# Side-chain replacements in a minibinder against a DUF2780 protein

The target was a DUF2780 domain-containing protein from Verrucomicrobiota.

Target sequence: MKTITRLLSTLALCALTIHTAQAFDLGKYTNKANEAISGGSTGSSQLLSLGTNLLKSFQGNEQATNAAKGLIKSFNAEHDLGVFNYYDQIKAAGLKPSQVQTWNDVKNPLSAIILERNFDFKESGLSDLVSKASGALQNNDSTSASNYLGQLKDAASLTSGQQLLLQKIQSNLFPVK

Starting binder: QSRRRRAIAFFFRMLEAALDEFEEEAEERGDDEDDDDDFEEFIDRVLEEFQAFLDRAGEARDQ

Predicted starting complex, target first:
Amino acid sequence: MKTITRLLSTLALCALTIHTAQAFDLGKYTNKANEAISGGSTGSSQLLSLGTNLLKSFQGNEQATNAAKGLIKSFNAEHDLGVFNYYDQIKAAGLKPSQVQTWNDVKNPLSAIILERNFDFKESGLSDLVSKASGALQNNDSTSASNYLGQLKDAASLTSGQQLLLQKIQSNLFPVK
Amino acid sequence: QSRRRRAIAFFFRMLEAALDEFEEEAEERGDDEDDDDDFEEFIDRVLEEFQAFLDRAGEARDQ
């Protein structure tokens, strides 16, 4: 059996799995997909394709591709400090200019998700700071994100794990050359 | 935000599953999984399936 034939069968099974799960989740993903398509927002569509955009751009760079694969697996496993280790490997991979641009487009939106899933506060003021920091990260507004993250660090009683995650998010805020 | 996070997580899980299958098939053949031609074709197919999924979701909205 040829590799391409097996890959197409795998993708068909993934699509069938999605369709089967869609009997129970379709409304959630249909609405989000429709907003990305029908609303004309390219930003929403780009956010849904973060992983594939990264892999497509990194083609031909073996170190960057391997790091991106590791990033995807760690992200899904919610091993968030591990994700930042792959951030370091991507930066060290000798990216060409188009790959640097893709990485600078993707890293802060990914960090926004990590922030949201690790900083869940009941206090509305702290919850609002997390939301503002996440929004700034999603928009690649590194300056605003830095300000909101600093306010969060000062105002909240953070665990040592949260402090380290914040430090990792902050150290990756600004564009790499 | 909750909806966006879940959508991105869903696509990341799909991509991981596809990557795992690609790597498993490459190992069964003894090929280098980083063969540029095979990997490029794989990524193009994944992107096509993601776009097809988005298109079907848009059509379902019209119903």

All structures and outcomes were predicted by computation, and none was measured experimentally.

## 1. A9M

The first design carried A9M, in binder helix 1, and scored above the starting binder. The alanine had only grazed target N76, whereas methionine packed against target F75 and I113. Reaching this hydrophobic surface with a longer, flexible side chain probably outweighed the contacts that binder G58 and R61 lost around target N34. The design became the running best.

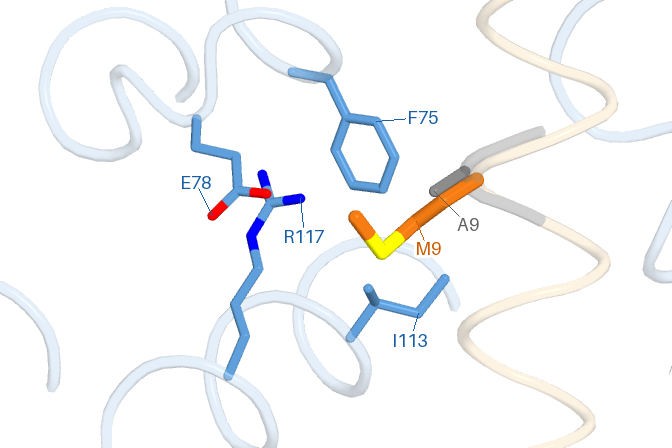
A9M near target F75, E78, I113 and R117, with the old side chain in gray, the new one in orange and target residues in blue. The close-ups each come from a single predicted structure, whose polar contacts are dashed; the text goes by what most predictions agree on, which may be fewer bonds.

## 2. F53I

With F53I, in helix 2, the modelled interface improved. Phenylalanine had made marginal contact with target T30, while the smaller, branched isoleucine packed against target A15. The binder also shifted, its R4 meeting target Y29 and its R6 forming a salt bridge with target D25, so the benefit may have come from the new pose as much as from local packing. F53I was carried forward alongside A9M.

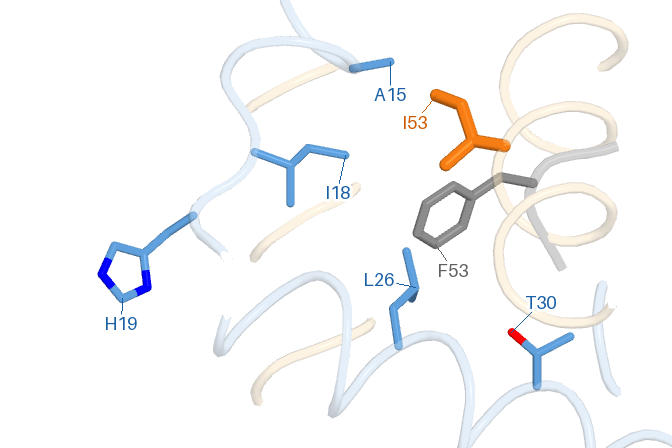
F53I with target A15, I18, H19, L26 and T30.

## 3. E49Y

E49Y, also in helix 2, ranked about level with the running best. The glutamate had rested on target L11; tyrosine lay against target A12 and A15 and hydrogen-bonded to the backbone of A12. The pose moved, however, and binder R4 and R6 lost their newly acquired partners. Gains and losses apparently cancelled, and the replacement was not kept.

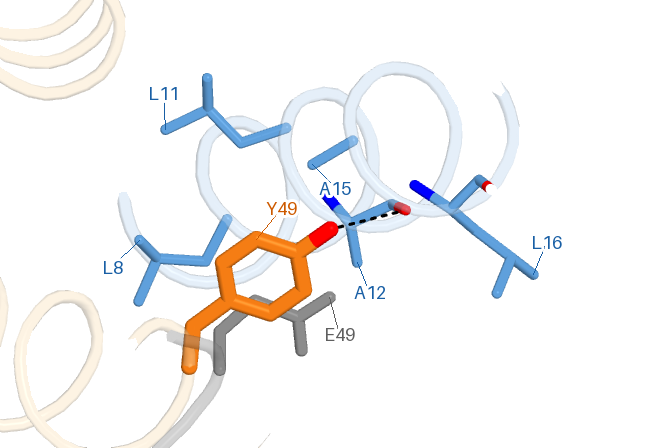
E49Y with target L8, L11, A12, A15 and L16.

## 4. E41M

The helix 2 replacement E41M left the score essentially unchanged. Glutamate and methionine both packed against target I4, so the more hydrophobic side chain found no additional partner. The running best retained E41.

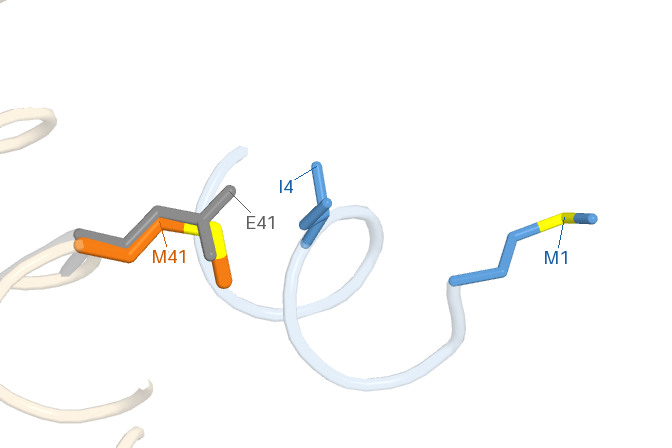
E41M beside target M1 and I4.

## 5. R6L

The design with R6L, in helix 1, was less likely to bind than the running best, by the model. Leucine packed against target Y29 and K32 but could not keep the arginine's salt bridge with target D25. Binder R3 gained a salt bridge with target E35, while binder R4 lost its packing on Y29. This exchange seems to have been unfavorable, and R6 stayed.

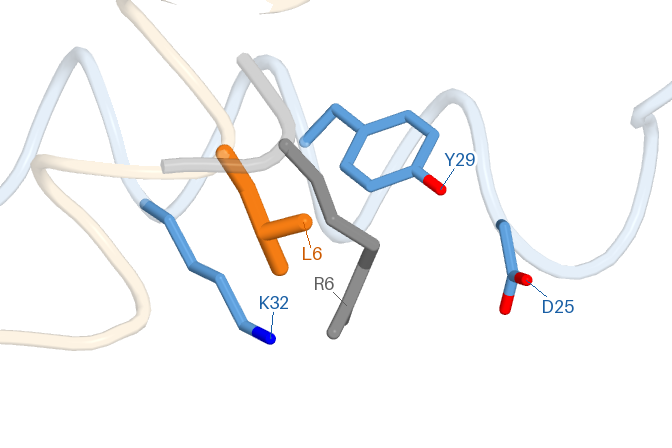
R6L with target D25, Y29 and K32.

## 6. E40Y

E40Y, in helix 2, scored neither clearly above nor below the running best. Where glutamate had just brushed target Q59, tyrosine packed against it and hydrogen-bonded to target T65. The loss of the salt bridge between binder E23 and target K69 may have offset these additions. The replacement was set aside.

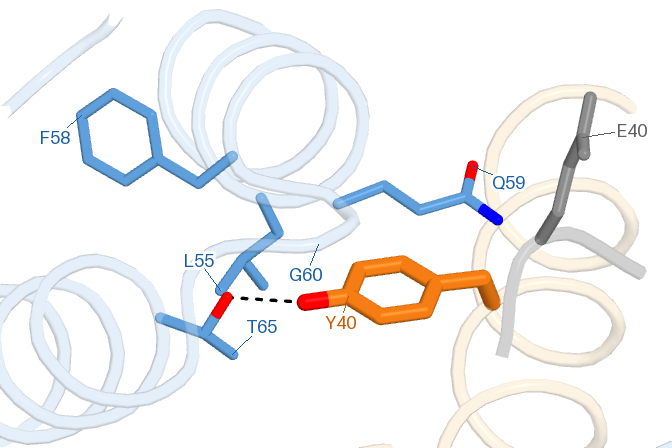
E40Y among target L55, F58, Q59, G60 and T65.

## 7. L54V

The modelled interface held steady with L54V, in helix 2. Leucine had reached target L26, T30 and L48, and the shorter valine retained only T30. Either that packing mattered little or a new salt bridge between binder D34 and target K69 compensated for it. L54 was retained.

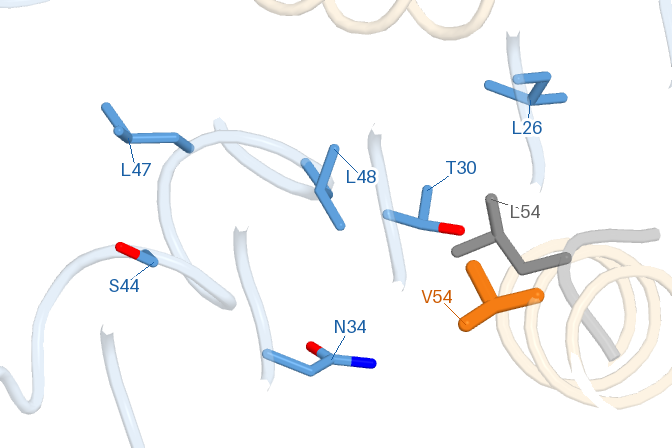
L54V with target L26, T30, N34, S44, L47 and L48.

## 8. E40N

A design with E40N ranked much the same as the running best. Asparagine turned the glutamate's slight contact with target Q59 into packing and a hydrogen bond, as two amides readily can. Since acidic, aromatic and amide side chains all fared alike, this helix 2 position appeared to contribute little. The running best was unchanged.

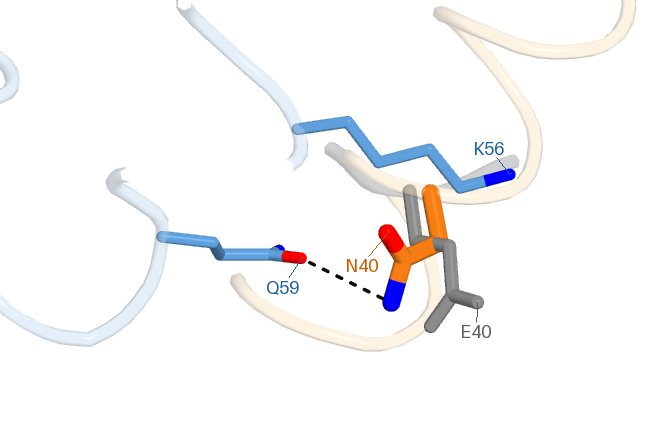
E40N beside target K56 and Q59.

## 9. L15A

L15A, in helix 1, scored far below the running best. Leucine had sat against target G51, T52, L55 and I72, and with alanine the model could no longer place the binder reliably. Glycine's lack of a side chain leaves room on a helix surface, which the leucine probably filled and a methyl group could not. The replacement was discarded.

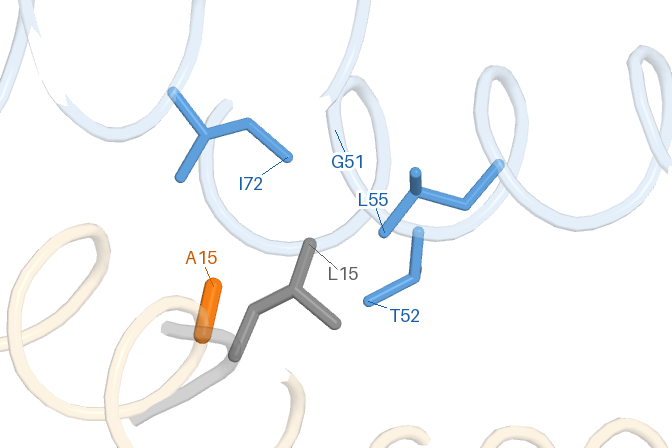
L15A with target G51, T52, L55 and I72.

## 10. R4P

With R4P, near the start of helix 1, the modelled interface deteriorated. Arginine had packed against target Y29 and Q138, whereas proline only skimmed target A36, L47 and Q138. The pose shifted, and binder R5 and R6 lost their salt bridges to target E116 and D25. Proline's short reach and constrained backbone could both have contributed. R4 was kept.

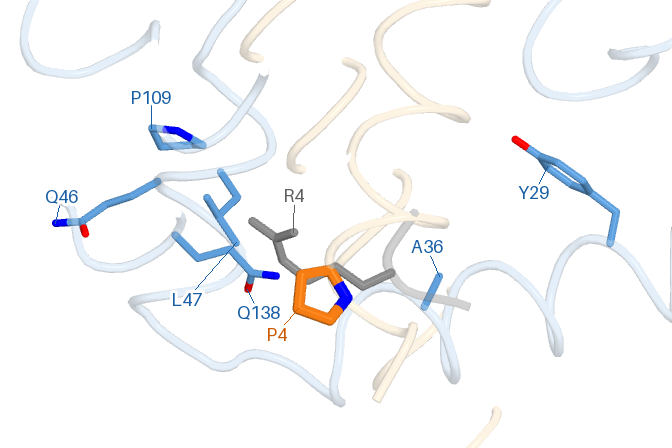
R4P with target Y29, A36, Q46, L47, P109 and Q138.

## 11. E16D

By the model, E16D in helix 1 made binding far less likely. The glutamate had packed against target K73 and hydrogen-bonded to target N76, but the aspartate design yielded no dependable pose. Charge was preserved, so the likely causes were aspartate's shorter reach and its weaker tendency to form a helix. The running best stood.

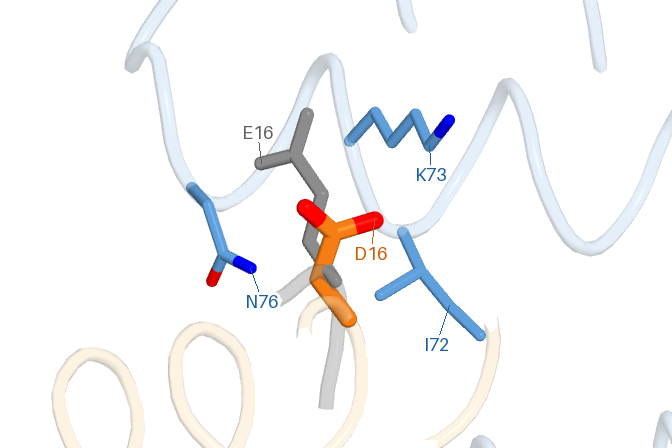
E16D with target I72, K73 and N76.

## 12. E16R

E16R, at the same position, ranked far worse than the running best. The binding arrangement was again too uncertain for new contacts to be assigned. Arginine is long, but it would bring a positive charge next to target K73 and cannot accept a hydrogen bond from target N76 through its side chain. Together, the two replacements suggested that this site needed both the length and the acidic group of glutamate, which was retained.

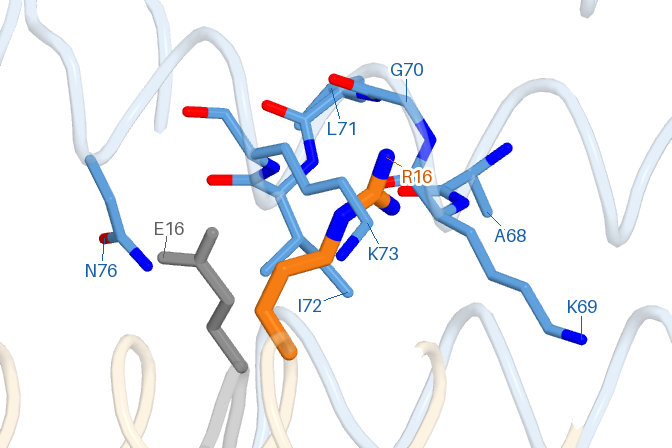
E16R laid onto the earlier design's pose, with target A68, K69, G70, L71, I72, K73 and N76.

## 13. F42W

The design carrying F42W, in helix 2, was inferior to the running best by the score. Phenylalanine had packed against target L7, while tryptophan left it and made only glancing contact with target L55. The larger ring may have been hard to accommodate, since the binder moved and its R4 and R6 lost their contacts with target Y29 and D25. F42 remained.

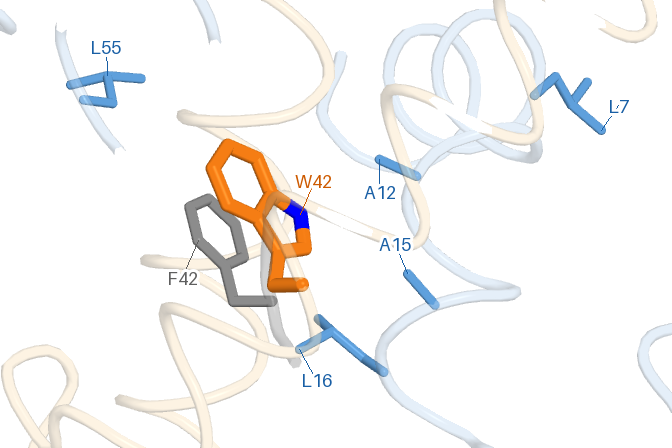
F42W with target L7, A12, A15, L16 and L55.

## 14. F39L

F39L, in helix 2, caused the modelled interface to deteriorate sharply. The phenyl ring had packed against target L55, Q59 and K69, but leucine kept no consistent contact with the target. The pose changed, and even the distant binder R4 lost its packing. Hydrophobicity alone seemed insufficient here, with the ring's reach and flat face probably helping to seat the binder. The replacement was rejected.

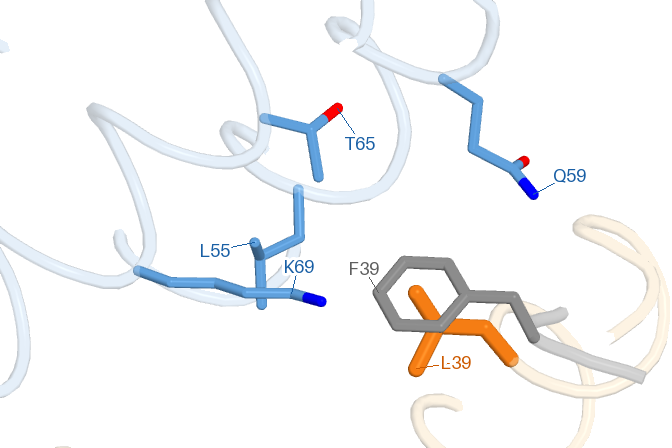
F39L with target L55, Q59, T65 and K69.

## 15. F50E

With F50E, in helix 2, the design was superior to the running best by the score. Phenylalanine had been in only slight contact with target L11 and L48. Glutamate hydrogen-bonded to target S49 and T52 and packed against T52, while binder F12 gained contact with target L71. A carboxylate probably suited these hydroxyl-bearing residues better than a loosely engaged ring. F50E joined A9M and F53I in the running best.

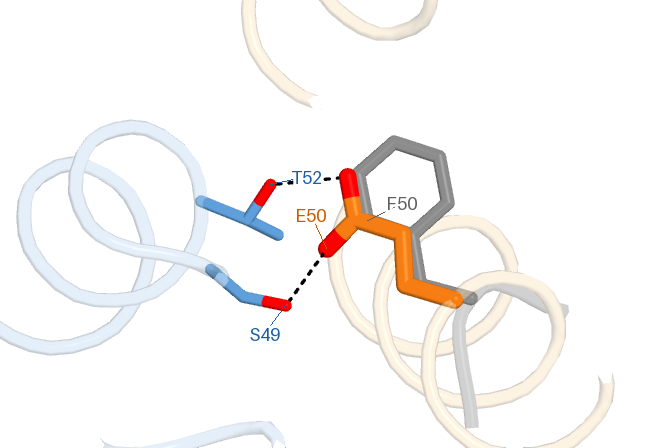
F50E beside target S49 and T52, with the old binder laid onto the new pose.

## 16. F12W

F12W, in helix 1, ranked worse than the new running best. Both rings packed against target L50, G51, L71, I72, F75 and L110, and the backbone hydrogen bond to target N76 persisted, so these contacts did not explain the decline. Binder I8 did lose its packing on target L50, which may indicate crowding by the larger indole. F12 was retained.

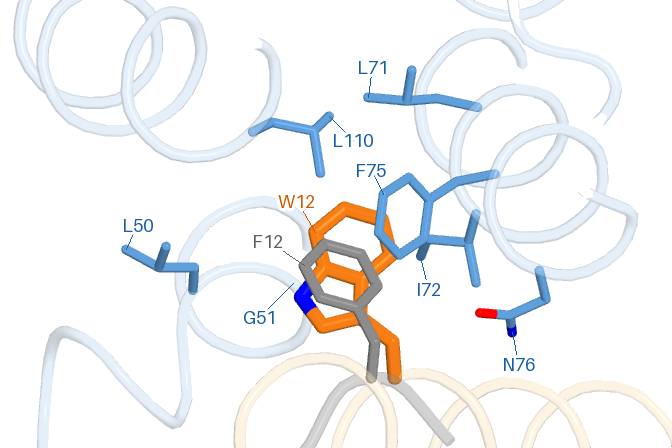
F12W among target L50, G51, L71, I72, F75, N76 and L110.

## 17. D34F

D34F, in the loop between the binder's helices, left the design about as likely to bind as the running best, by the model. Aspartate had lain near the similarly charged target E62, and phenylalanine instead packed against target T3. Removing a possible repulsion brought no evident benefit, and the replacement was not adopted.

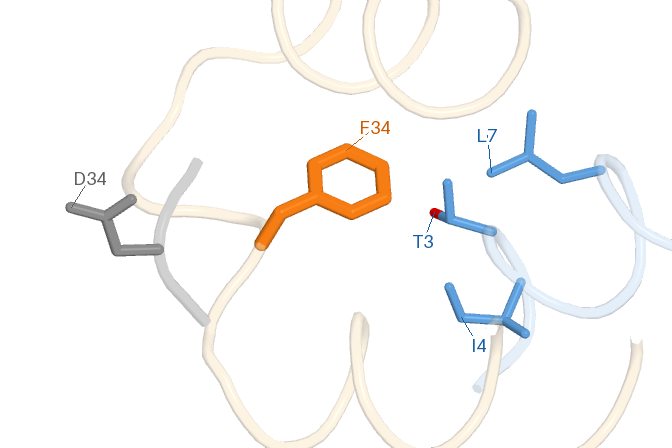
D34F near target T3, I4 and L7, with the old binder laid onto the new pose.

## 18. D34E

D34E scored on a par with the running best. Unlike the aspartate near target E62, glutamate had no persistent target neighbor. The similar results for all three side chains suggested that this loop position was peripheral, and D34 stayed.

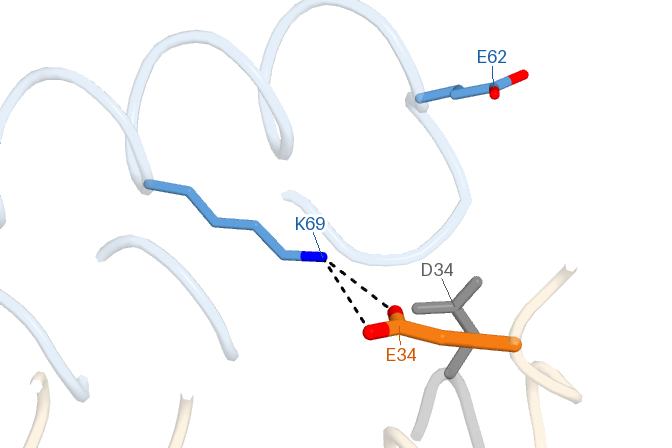
D34E with target E62 and K69.

## The final design and the target's preferences

The best design overall combined A9M, F53I and F50E. It ranked far better than the starting binder, and its interface was predicted with confidence.

Final binder: QSRRRRAIMFFFRMLEAALDEFEEEAEERGDDEDDDDDFEEFIDRVLEEEQAILDRAGEARDQ

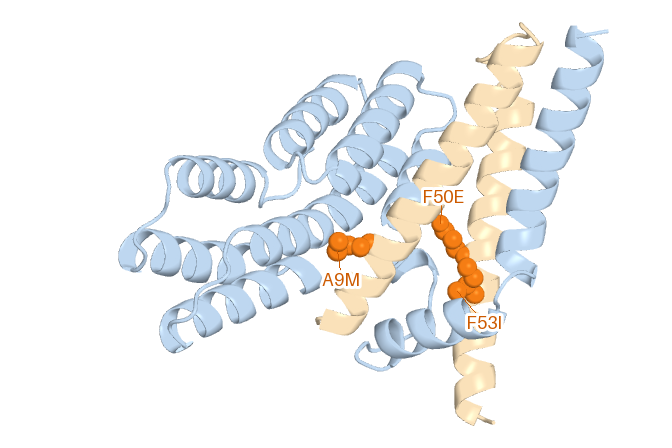
The final complex, with the target in pale blue, the binder in pale orange and the side chains that differ from the start as orange spheres.

The predictions favored a hydrophobic face on binder helix 1. Binder L15 covered target G51, T52, L55 and I72, binder F12 occupied the site lined by target L50, L71, F75 and L110, and binder M9 extended the packing across target F75 and I113. On helix 2, they favored phenylalanine at position 39, finally against target T65 and K69. Isoleucine was preferred to phenylalanine at 53, although it made no direct target contact in the final model.

Around this core, the predictions favored glutamate at binder position 16, facing target K73 and N76, and at 50, facing target S49 and T52. Binder D20, E23 and D44 paired with target K73, K69 and K56, respectively, though none was tested by replacement. Binder positions 34, 40, 41, 49 and 54 tolerated the replacements tried without gaining from them.

The predictions argued most strongly against shrinking binder L15 or F39 and against shortening E16 or reversing its charge. They also disfavored tryptophan at 12 or 42, proline at 4 and leucine at 6. Overall, they favored nonpolar side chains sized to the target's hydrophobic surface, bordered by acidic ones able to reach its lysines and hydrogen-bond donors.